# Editing an antibody against a Trp operon repressor homolog

Target, a Trp operon repressor homolog from Gammaproteobacteria: MENVRWQSVLELVSLPRASEDTAMLLGLLLSHDEREAIGGRLAVFRALLDGQQSQRQIAASLGVSIATITRASNNLKTMSEAERALLSRLIL

Starting antibody Fv (VH and VL, each numbered sequentially): VH: QVQLLQGGAGLLKPSETLSLTCAVYGGSVSDVDISWIRQPPGKGLEWIGEILDGTIINYNPSLESRISISVDTSKNQVFLRVRFVTAADTAVYFCSGVYVDEDDDDVVYIWGQGTMVTVSS VL: DIVMTQSPLSLPVTPGEPASISCRSSQSLIDPFGLNLLVWYLQKPGQAPHLLIYLADERASGVPGRFSGSGSGTDFTLKISRVEVEDVGVYYCMQGKQPPHTFGQGTKLEIK

Modelled complex:
Amino acid sequence: MENVRWQSVLELVSLPRASEDTAMLLGLLLSHDEREAIGGRLAVFRALLDGQQSQRQIAASLGVSIATITRASNNLKTMSEAERALLSRLIL
Amino acid sequence: QVQLLQGGAGLLKPSETLSLTCAVYGGSVSDVDISWIRQPPGKGLEWIGEILDGTIINYNPSLESRISISVDTSKNQVFLRVRFVTAADTAVYFCSGVYVDEDDDDVVYIWGQGTMVTVSS
Amino acid sequence: DIVMTQSPLSLPVTPGEPASISCRSSQSLIDPFGLNLLVWYLQKPGQAPHLLIYLADERASGVPGRFSGSGSGTDFTLKISRVEVEDVGVYYCMQGKQPPHTFGQGTKLEIK
């Protein structure tokens, strides 16, 4: 779901910046827990798209519940091949 | 379809060592995360410990000094040992397992049948 | 340790009526993905427990559609839309967030 406030966030973060300025901005906009959460999600999706580890290996290595990993894997399976390919290009 | 079958001694005297087995059928013990859970007669469930991905072992701190969990892949079994038992250790002991069904990436939870352990007082 | 508190502890029901069981945790069960690491088990008389619900709201394979889970953070509910005689037993919630994993006290569902 998109709204005006979310659209503003998208426009802001799409602007190119030095990484230290991005770190300051995201540090202001996100709590410590929120930053840990999005970092964790990124690591999980990278591991799943990479395809080199089993789901149980990913869960063990990243300290995430196996049930959570399987939910993430199933969410990726609902995407088309084209969507998964784009996602791989964006985050791998 | 993976199944868990439990074995081991059911009647002990105080100070003895409880030894229980959990055998995996229909799959490899290497593919199942195993937990031990006990239930004193007429009481609720208590988590004892787990072995995850064959390498990560977590124990309930209340029992940690007296327990060990190990796996023998050649026998396709997981073991629970509880040292220095007392009457308070009388319970039904369950092993439970979690694995991923690779055909449809589904998480499957399974339980052994339970082993009644009685420690005489 | 995370303390899990169930209510009611005893739940007599007439077949065909709905039933609702509450489970409260002393700490949030939300993981980094925003998922609630809460499990519901049913232990029928003389049997090992079996899984009903995981991730607070995901029905396990083979579990009848009359069972549903809801809630988030620290407050969770298991609902049975129409109780059947085969639903008799003790219902447990369990937190999977951190060791030691802990169970609620159990709710004994009986036919009255």
């Amino acid at each position: 779901m998109e709204n005006v406030r979310w659209q503003s966030v998208l426009e802001l973060v799409s602007l190119p910046r030095a990484s230290e300025d991005t770190a300051m901005l995201l540090g202001l906009l996100l709590s410590h827990d929120e930053r840990e959460a999005i970092g964790g999600r990124l690591a999980v999706f990278r591991a799943l798209l990479d395809g080199q580890q089993s789901q149980r290996q990913i869960a063990a290595s990243l300290g995430v519940s196996i049930a959570t990993i399987t939910r993430a894997s199933n969410n990726l399976k609902t995407m088309s091949e084209a969507e998964r390919a784009l996602l791989s290009r964006l985050i791998l | 379809q993976v199944q868990l079958l439990q074995g081991g001694a059911g009647l002990l005297k105080p100070s003895e060592t409880l030894s229980l087995t959990c055998a995996v059928y229909g799959g490899s013990v290497s593919d199942v995360d195993i937990s031990w859970i006990r239930q004193p007669p007429g009481k609720g469930l208590e988590w004892i410990g787990e072995i995850l991905d064959g390498t990560i072992i977590n124990y309930n701190p209340s029992l940690e000094s007296r327990i060990s969990i190990s796996v023998d892949t050649s026998k396709n079994q997981v073991f629970l040992r509880v040292r220095f038992v007392t009457a308070a250790d009388t319970a039904v002991y369950f092993c439970s397992g979690v694995y991923v069904d690779e055909d449809d990436d589904d998480v499957v939870y399974i339980w052994g049948q339970g082993t009644m352990v009685t420690v005489s007082s | 340790d995370i303390v899990m508190t169930q209510s009611p502890l005893s739940l007599p029901v007439t077949p065909g009526e709905p039933a609702s069981i509450s489970c409260r945790s002393s700490q949030s069960l939300i993981d980094p993905f925003g998922l609630n690491l809460l499990v519901w088990y049913l232990q029928k008389p003389g049997q090992a427990p079996h899984l009903l619900i995981y991730l607070a709201d995901e029905r396990a394979s083979g579990v009848p559609g009359r069972f549903s889970g809801s809630g988030s953070g620290t407050d969770f509910t298991l609902k049975i839309s129409r109780v059947e005689v085969e639903d008799v037993g003790v219902y447990y919630c369990m937190q999977g967030k951190q060791p030691p994993h802990t169970f609620g006290q159990g709710t004994k569902l009986e036919i009255k």

All structures and outcomes here were computed, and none was confirmed by experiment.

1. The first mutant changed VH D to Q at position 31 and D to Y at position 53. It ranked about level with the starting design, which remained the current lead. VH Y53 gave up a salt bridge to target R56 and rested against target A59 and A60, while VH Q31 gained a backbone hydrogen bond to that arginine. The bridge appeared dispensable in this pairing.

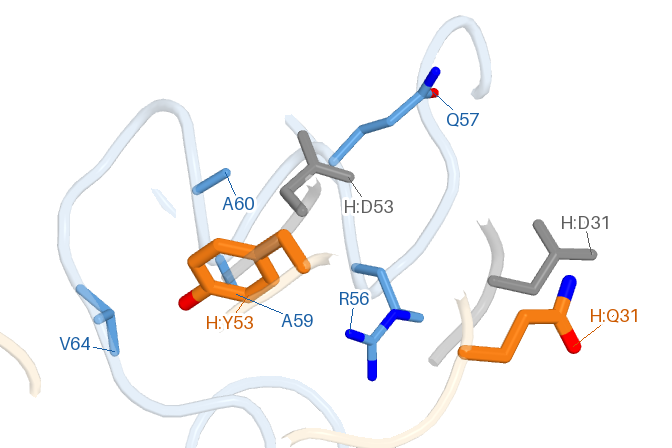
VH D to Y at position 53 and D to Q at position 31 near target R56, A59 and A60, with old side chains gray, new ones orange and target residues blue. Throughout, dashed lines are the polar contacts of just the one model drawn; the text goes by what most predictions agree on, which may be fewer bonds.

2. VH D to S at position 53 and D to P at position 104 were combined with VL D to G at position 57. The mutant came out far behind in the prediction. The edits removed acidic partners of target R56 and R71, but the complex could not be modelled reliably, so there were no new contacts to interpret.

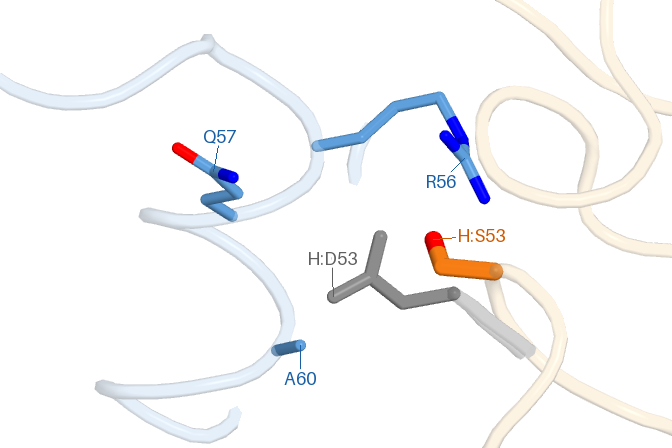
VH D to S at position 53, overlaid on the earlier pose, with target R56, Q57 and A60.

3. This mutant paired VH V to T at position 100 with VL L to Q at position 37. It ranked far better and became the current lead. VH T100 exchanged packing against target Q55 and I66 for packing and a hydrogen bond with target T70. VL L37 had simply leaned on target S65, whereas glutamine hydrogen-bonded to both target S65 and T68. Giving these hydroxyl-bearing residues polar partners plausibly helped, though the two edits were not separated.

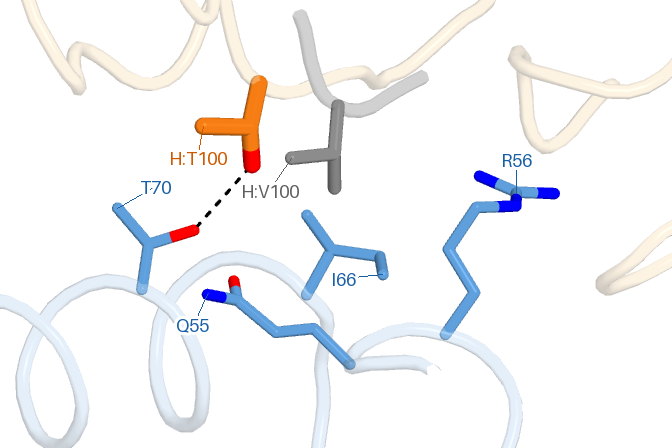
VH V to T at position 100, with target Q55, I66 and T70.

4. The edits were VH D to T at position 33 and VL L to F at position 55. Their predicted effect was negative. VL F55 extended the leucine's contact with target A67 to T68 and R71, but VL Y54 lost its hold on that alanine. Target R56 lost its salt bridges from both VH 33 and VH D53, which may have outweighed the added packing.

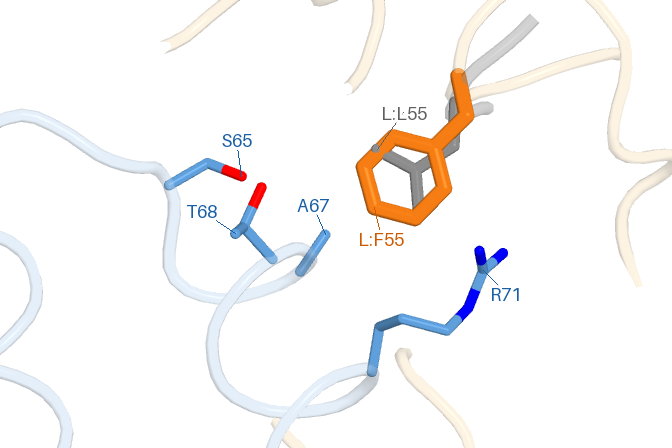
VL L to F at position 55, with target A67, T68 and R71.

5. VH received D to E at position 53 and G to S at position 54. The calculation disfavored the pair. The longer VH E53 kept the salt bridge to target R56 and also reached target Q57, hydrogen-bonding to its backbone. VH S54, like the glycine, only grazed the arginine. These contacts did not explain the decline.

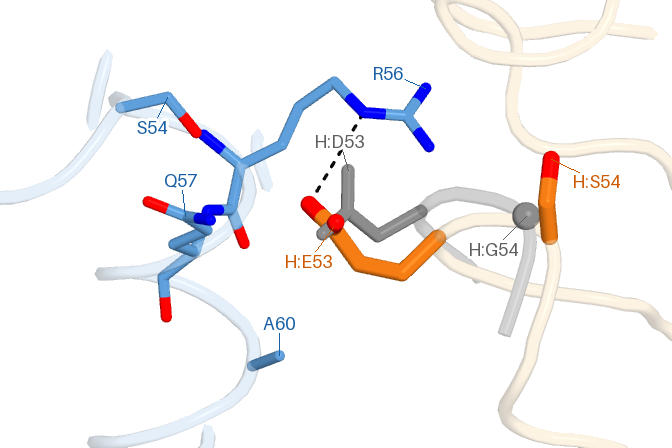
VH D to E at position 53 and G to S at position 54, with target R56 and Q57.

6. VH D to G at position 31 and Y to Q at position 109 accompanied VL Y to H at position 54. This mutant ranked worse. VH G31 preserved a backbone hydrogen bond to target R56, and VL H54 still lay against target A67. VH Q109 lost a marginal contact with that alanine, and VH T100 stopped packing against target T70. None of these modest changes stood out as the cause.

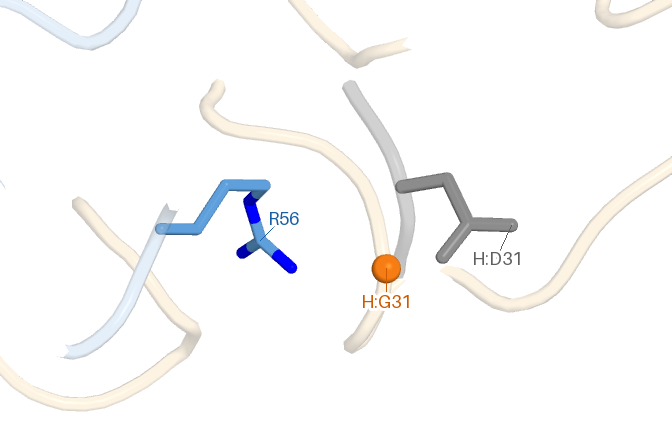
VH D to G at position 31, with target R56.

7. VH V to I at position 107 came with three VL edits: Y to K at position 54, L to Y at position 55 and D to S at position 57. They were predicted to weaken binding greatly. No dependable pose emerged. Three of the replaced residues had surrounded the small target A67, so disturbing that close fit was one possible cause.

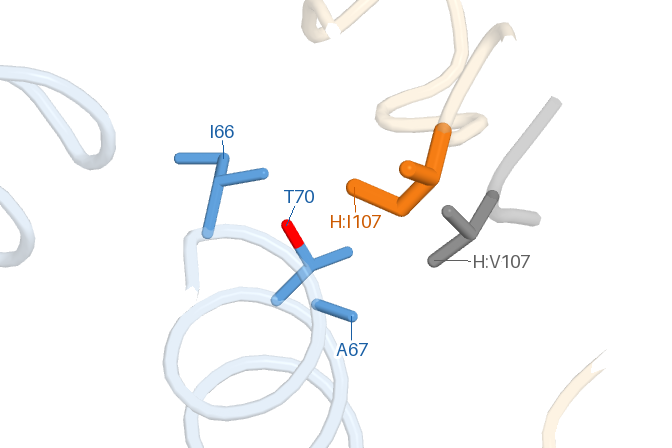
VH V to I at position 107, with target I66, A67 and T70.

8. This mutant carried VH G to P at position 54, plus VL G to R at position 34 and D to T at position 57. It came out behind in the prediction. All three original residues had been peripheral. VL R34 now placed a positive charge near target R41, and VL F33 lost its backbone hydrogen bond to that residue. Repulsion was a reasonable suspect, as was the loss of two flexible glycines.

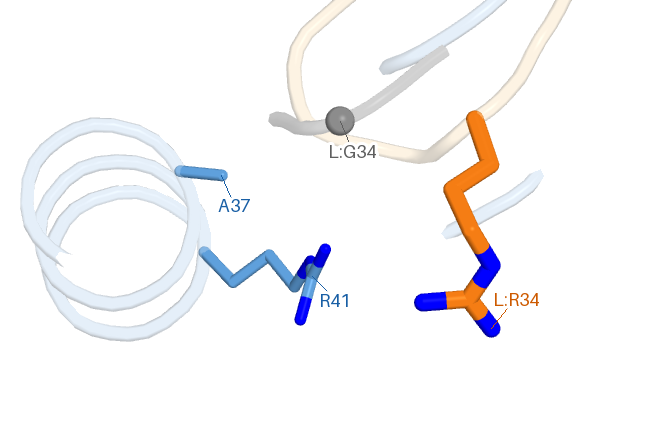
VL G to R at position 34, with target A37 and R41.

9. VH D to N at position 53 and D to N at position 105 joined VL P to I at position 32. The calculation favored this mutant, making it the current lead. The proline had touched target V64; VL I32 also covered target A37 and G40 and made a backbone hydrogen bond to target R41. Alanine and glycine leave room on a helix surface, which a larger nonpolar side chain can fill. VH N53 traded its bridge to target R56 for packing against Q57, and VH N105 held target K77 by a hydrogen bond instead of a salt bridge. Any of the three could have contributed.

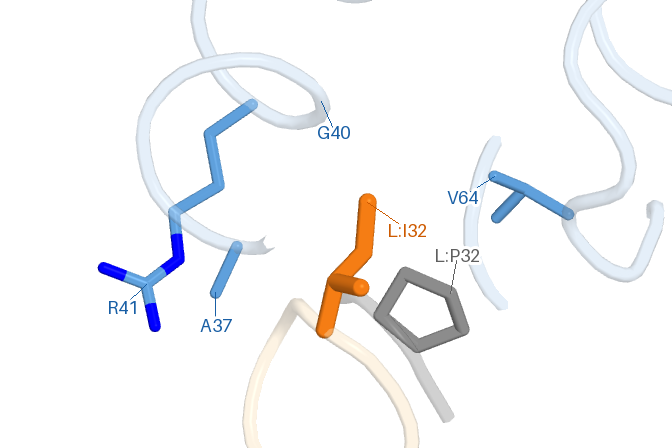
VL P to I at position 32, with the old binder overlaid on the new pose beside target A37, G40, R41 and V64.

10. VH D to G at position 106 was paired with VL Y to D at position 54. The predicted effect was strongly negative. VL D54 gained a salt bridge to target R71 but gave up the ring's packing against target A67. VH G106 lost only a glancing contact, yet nearby VH D103 and D104 lost backbone hydrogen bonds to target K77 and Q55. Lost packing or a looser loop may have cost more than the bridge supplied.

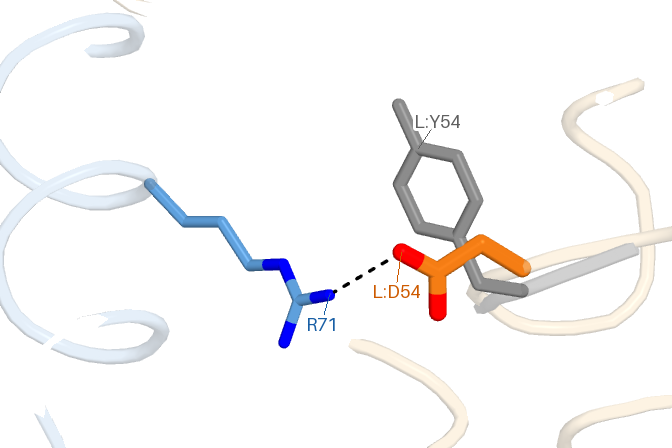
VL Y to D at position 54, with the old binder overlaid on the new pose beside target R71.

11. The VH edits were N to R at position 53 and I to V at position 56; the VL edits were I to R at position 32 and L to P at position 55. The mutant ranked far worse. Its pose shifted, and the new arginines hydrogen-bonded to the target backbone at V64 and L62. VL R32 abandoned the isoleucine's patch, VH V56 left target A60, and VL P55 moved from target A67 to R71. The new bonds apparently could not replace the nonpolar fit.

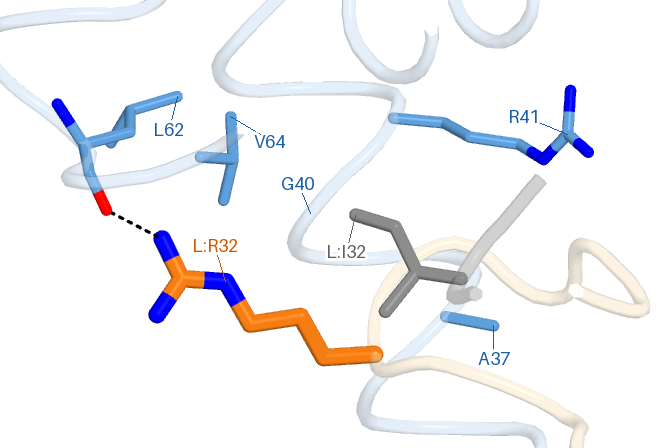
VL I to R at position 32, with target A37, G40, L62 and V64.

12. VH V to P at position 107 was tried with VL E to D at position 58. The prediction was essentially unchanged, and neither edit was kept. VH P107 stayed against target T70 while exchanging target I66 for A67. VL D58 retained the salt bridge to target R71, suggesting that the shorter acid had enough reach.

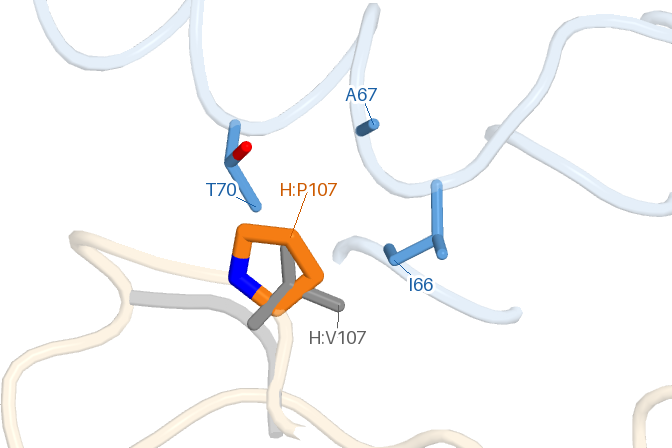
VH V to P at position 107, with target I66, A67 and T70.

13. This mutant combined VH T to V at position 100 with V to P at position 107. It roughly tied with the current lead, which stayed in place. VH V100 kept contact with target I66 and added Q55, while VH P107 again met target A67 and T70. The threonine hydroxyl seemed unnecessary here, indirectly pointing to VL Q37 in the third mutant's gain.

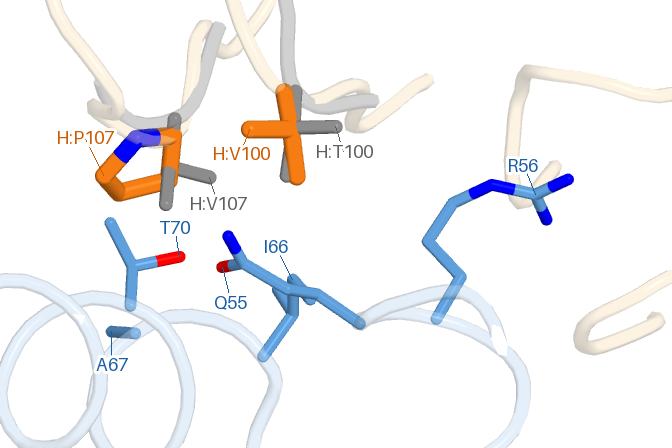
VH T to V at position 100 and V to P at position 107, with target Q55, I66, A67 and T70.

14. VL received I to L at position 32 and E to D at position 58. The predicted effect was neutral, so the current lead stood. VL L32 reproduced the isoleucine's contacts with target A37, G40, R41 and V64, and VL D58 again paired with target R71. Both sites appeared to tolerate a new shape with the same chemistry.

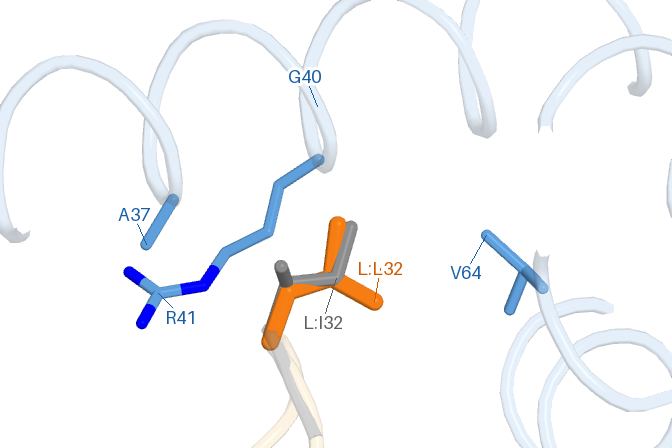
VL I to L at position 32, with target A37, G40, R41 and V64.

15. VH V to Q at position 32 accompanied VL D to T at position 31, I to D at position 32 and L to A at position 55. The calculation strongly disfavored this mutant. It yielded no trustworthy pose. The replaced VL side chains had hydrogen-bonded to target T68 and covered target A37, G40, V64 and A67, so several supports were probably lost together.

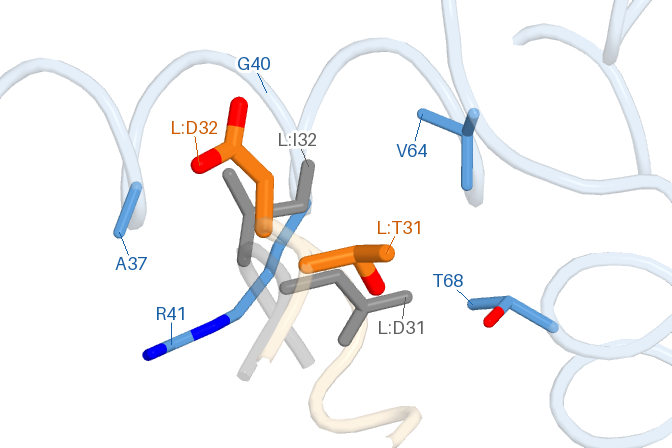
VL I to D at position 32 and D to T at position 31, overlaid on the earlier pose, with target A37, G40, V64 and T68.

16. The edits were VH S to D at position 30 and L to H at position 52. The mutant ranked about the same and was not carried forward. VH D30 kept the backbone hydrogen bond to target R56, a kind of contact that need not depend on the side chain. VH H52, like the leucine, only brushed target A60.

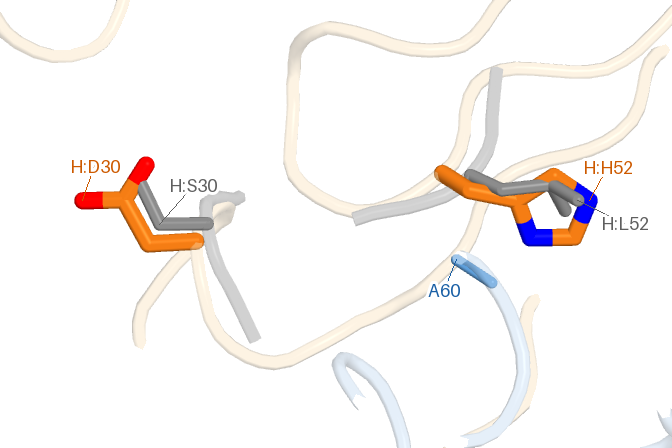
VH S to D at position 30 and L to H at position 52, with target A60.

17. VH T to V at position 100, D to R at position 106 and V to P at position 107 were combined with VL E to D at position 58. This mutant came out ahead in the prediction and became the current lead. VH V100 added target T70 to its contact with I66, VH P107 moved onto target A67, and VL D58 kept the bridge to target R71. VH N105 gained hydrogen bonds to target Q55, S73 and N74, although some other polar contacts disappeared. Only VH R106 had not appeared in a neutral mutant, yet it hardly contacted the target. It may have helped reshape the loop, alone or through the combination.

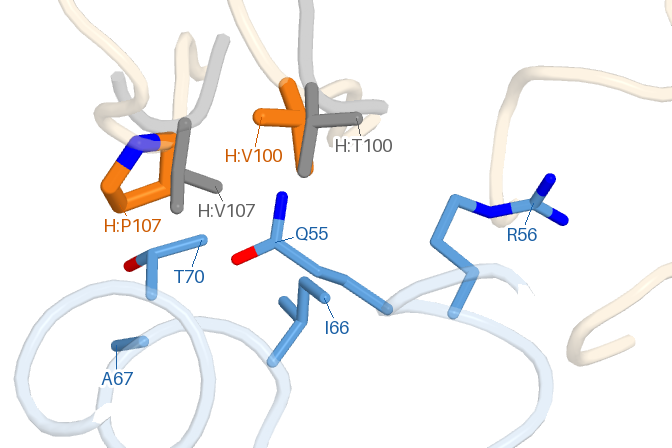
VH T to V at position 100 and V to P at position 107, with target I66, A67 and T70.

18. VH N to D at position 53 was paired with VL D to E at position 31. The edits were predicted to weaken binding. VH D53 restored the salt bridge to target R56, but VL E31 lost the aspartate's hydrogen bond and packing with target T68. The longer acid may have fitted poorly, though the VH edit could also have contributed.

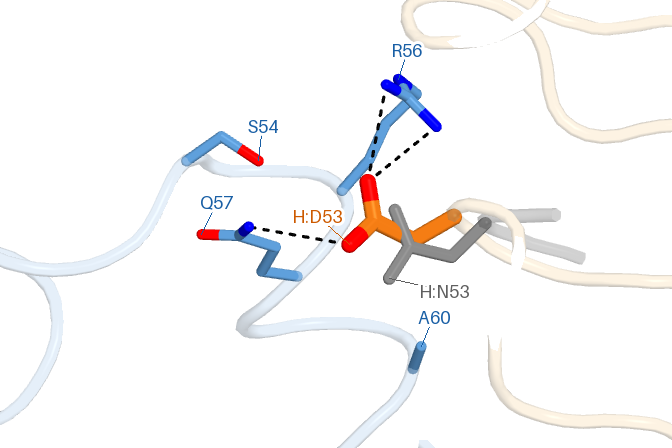
VH N to D at position 53, with target R56 and Q57.

The best design overall was mutant 17, which ranked far better than the start and had a confidently predicted interface. It carried VH N53, N105, R106 and P107 and VL I32, Q37 and D58, with VH position 100 back at its original valine.

Final sequence: VH: QVQLLQGGAGLLKPSETLSLTCAVYGGSVSDVDISWIRQPPGKGLEWIGEILNGTIINYNPSLESRISISVDTSKNQVFLRVRFVTAADTAVYFCSGVYVDEDDNRPVYIWGQGTMVTVSS VL: DIVMTQSPLSLPVTPGEPASISCRSSQSLIDIFGLNQLVWYLQKPGQAPHLLIYLADDRASGVPGRFSGSGSGTDFTLKISRVEVEDVGVYYCMQGKQPPHTFGQGTKLEIK

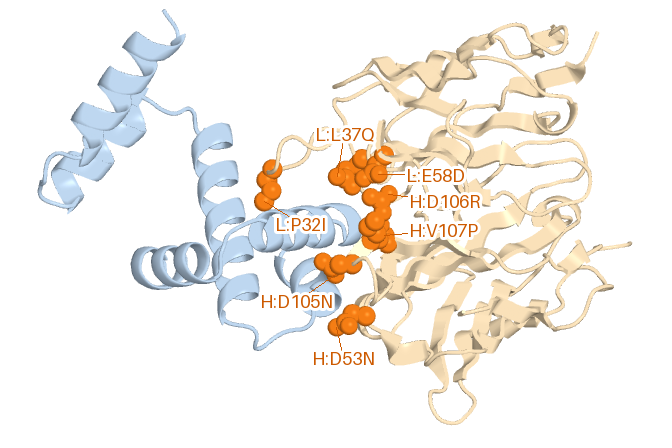
The final complex, with the target pale blue, the binder pale orange and side chains that differ from the start as orange spheres.

The predictions favored nonpolar cover for the target's small and hydrophobic residues, together with well-placed hydrogen bonds. In VL, that meant isoleucine or leucine at position 32 over target A37, G40 and V64, and Y54 and L55 against target A67. VL Q37 supplied an amide for target S65 and T68, VL D31 a short acid for target T68, and either acid at VL 58 paired with target R71. VL F33 packed broadly around target R41, V44 and F45, but was never varied.

In VH, the favored design placed V98, V100 and P107 over target I66, A67 and T70, and the amide of N105 among target Q55, S73 and N74. VH D33 provided the acid for target R56, while a second acid at VH 53 appeared unnecessary.

The predictions disfavored mutants with a charge at VL 32, an arginine at VL 34 beside target R41, or replacements at VH D33 or VL D31, Y54, L55 or D57. Extra salt bridges did not rescue mutants that lost packing or hydrogen bonds elsewhere. Because every mutant combined edits, these preferences for individual positions remained inferences.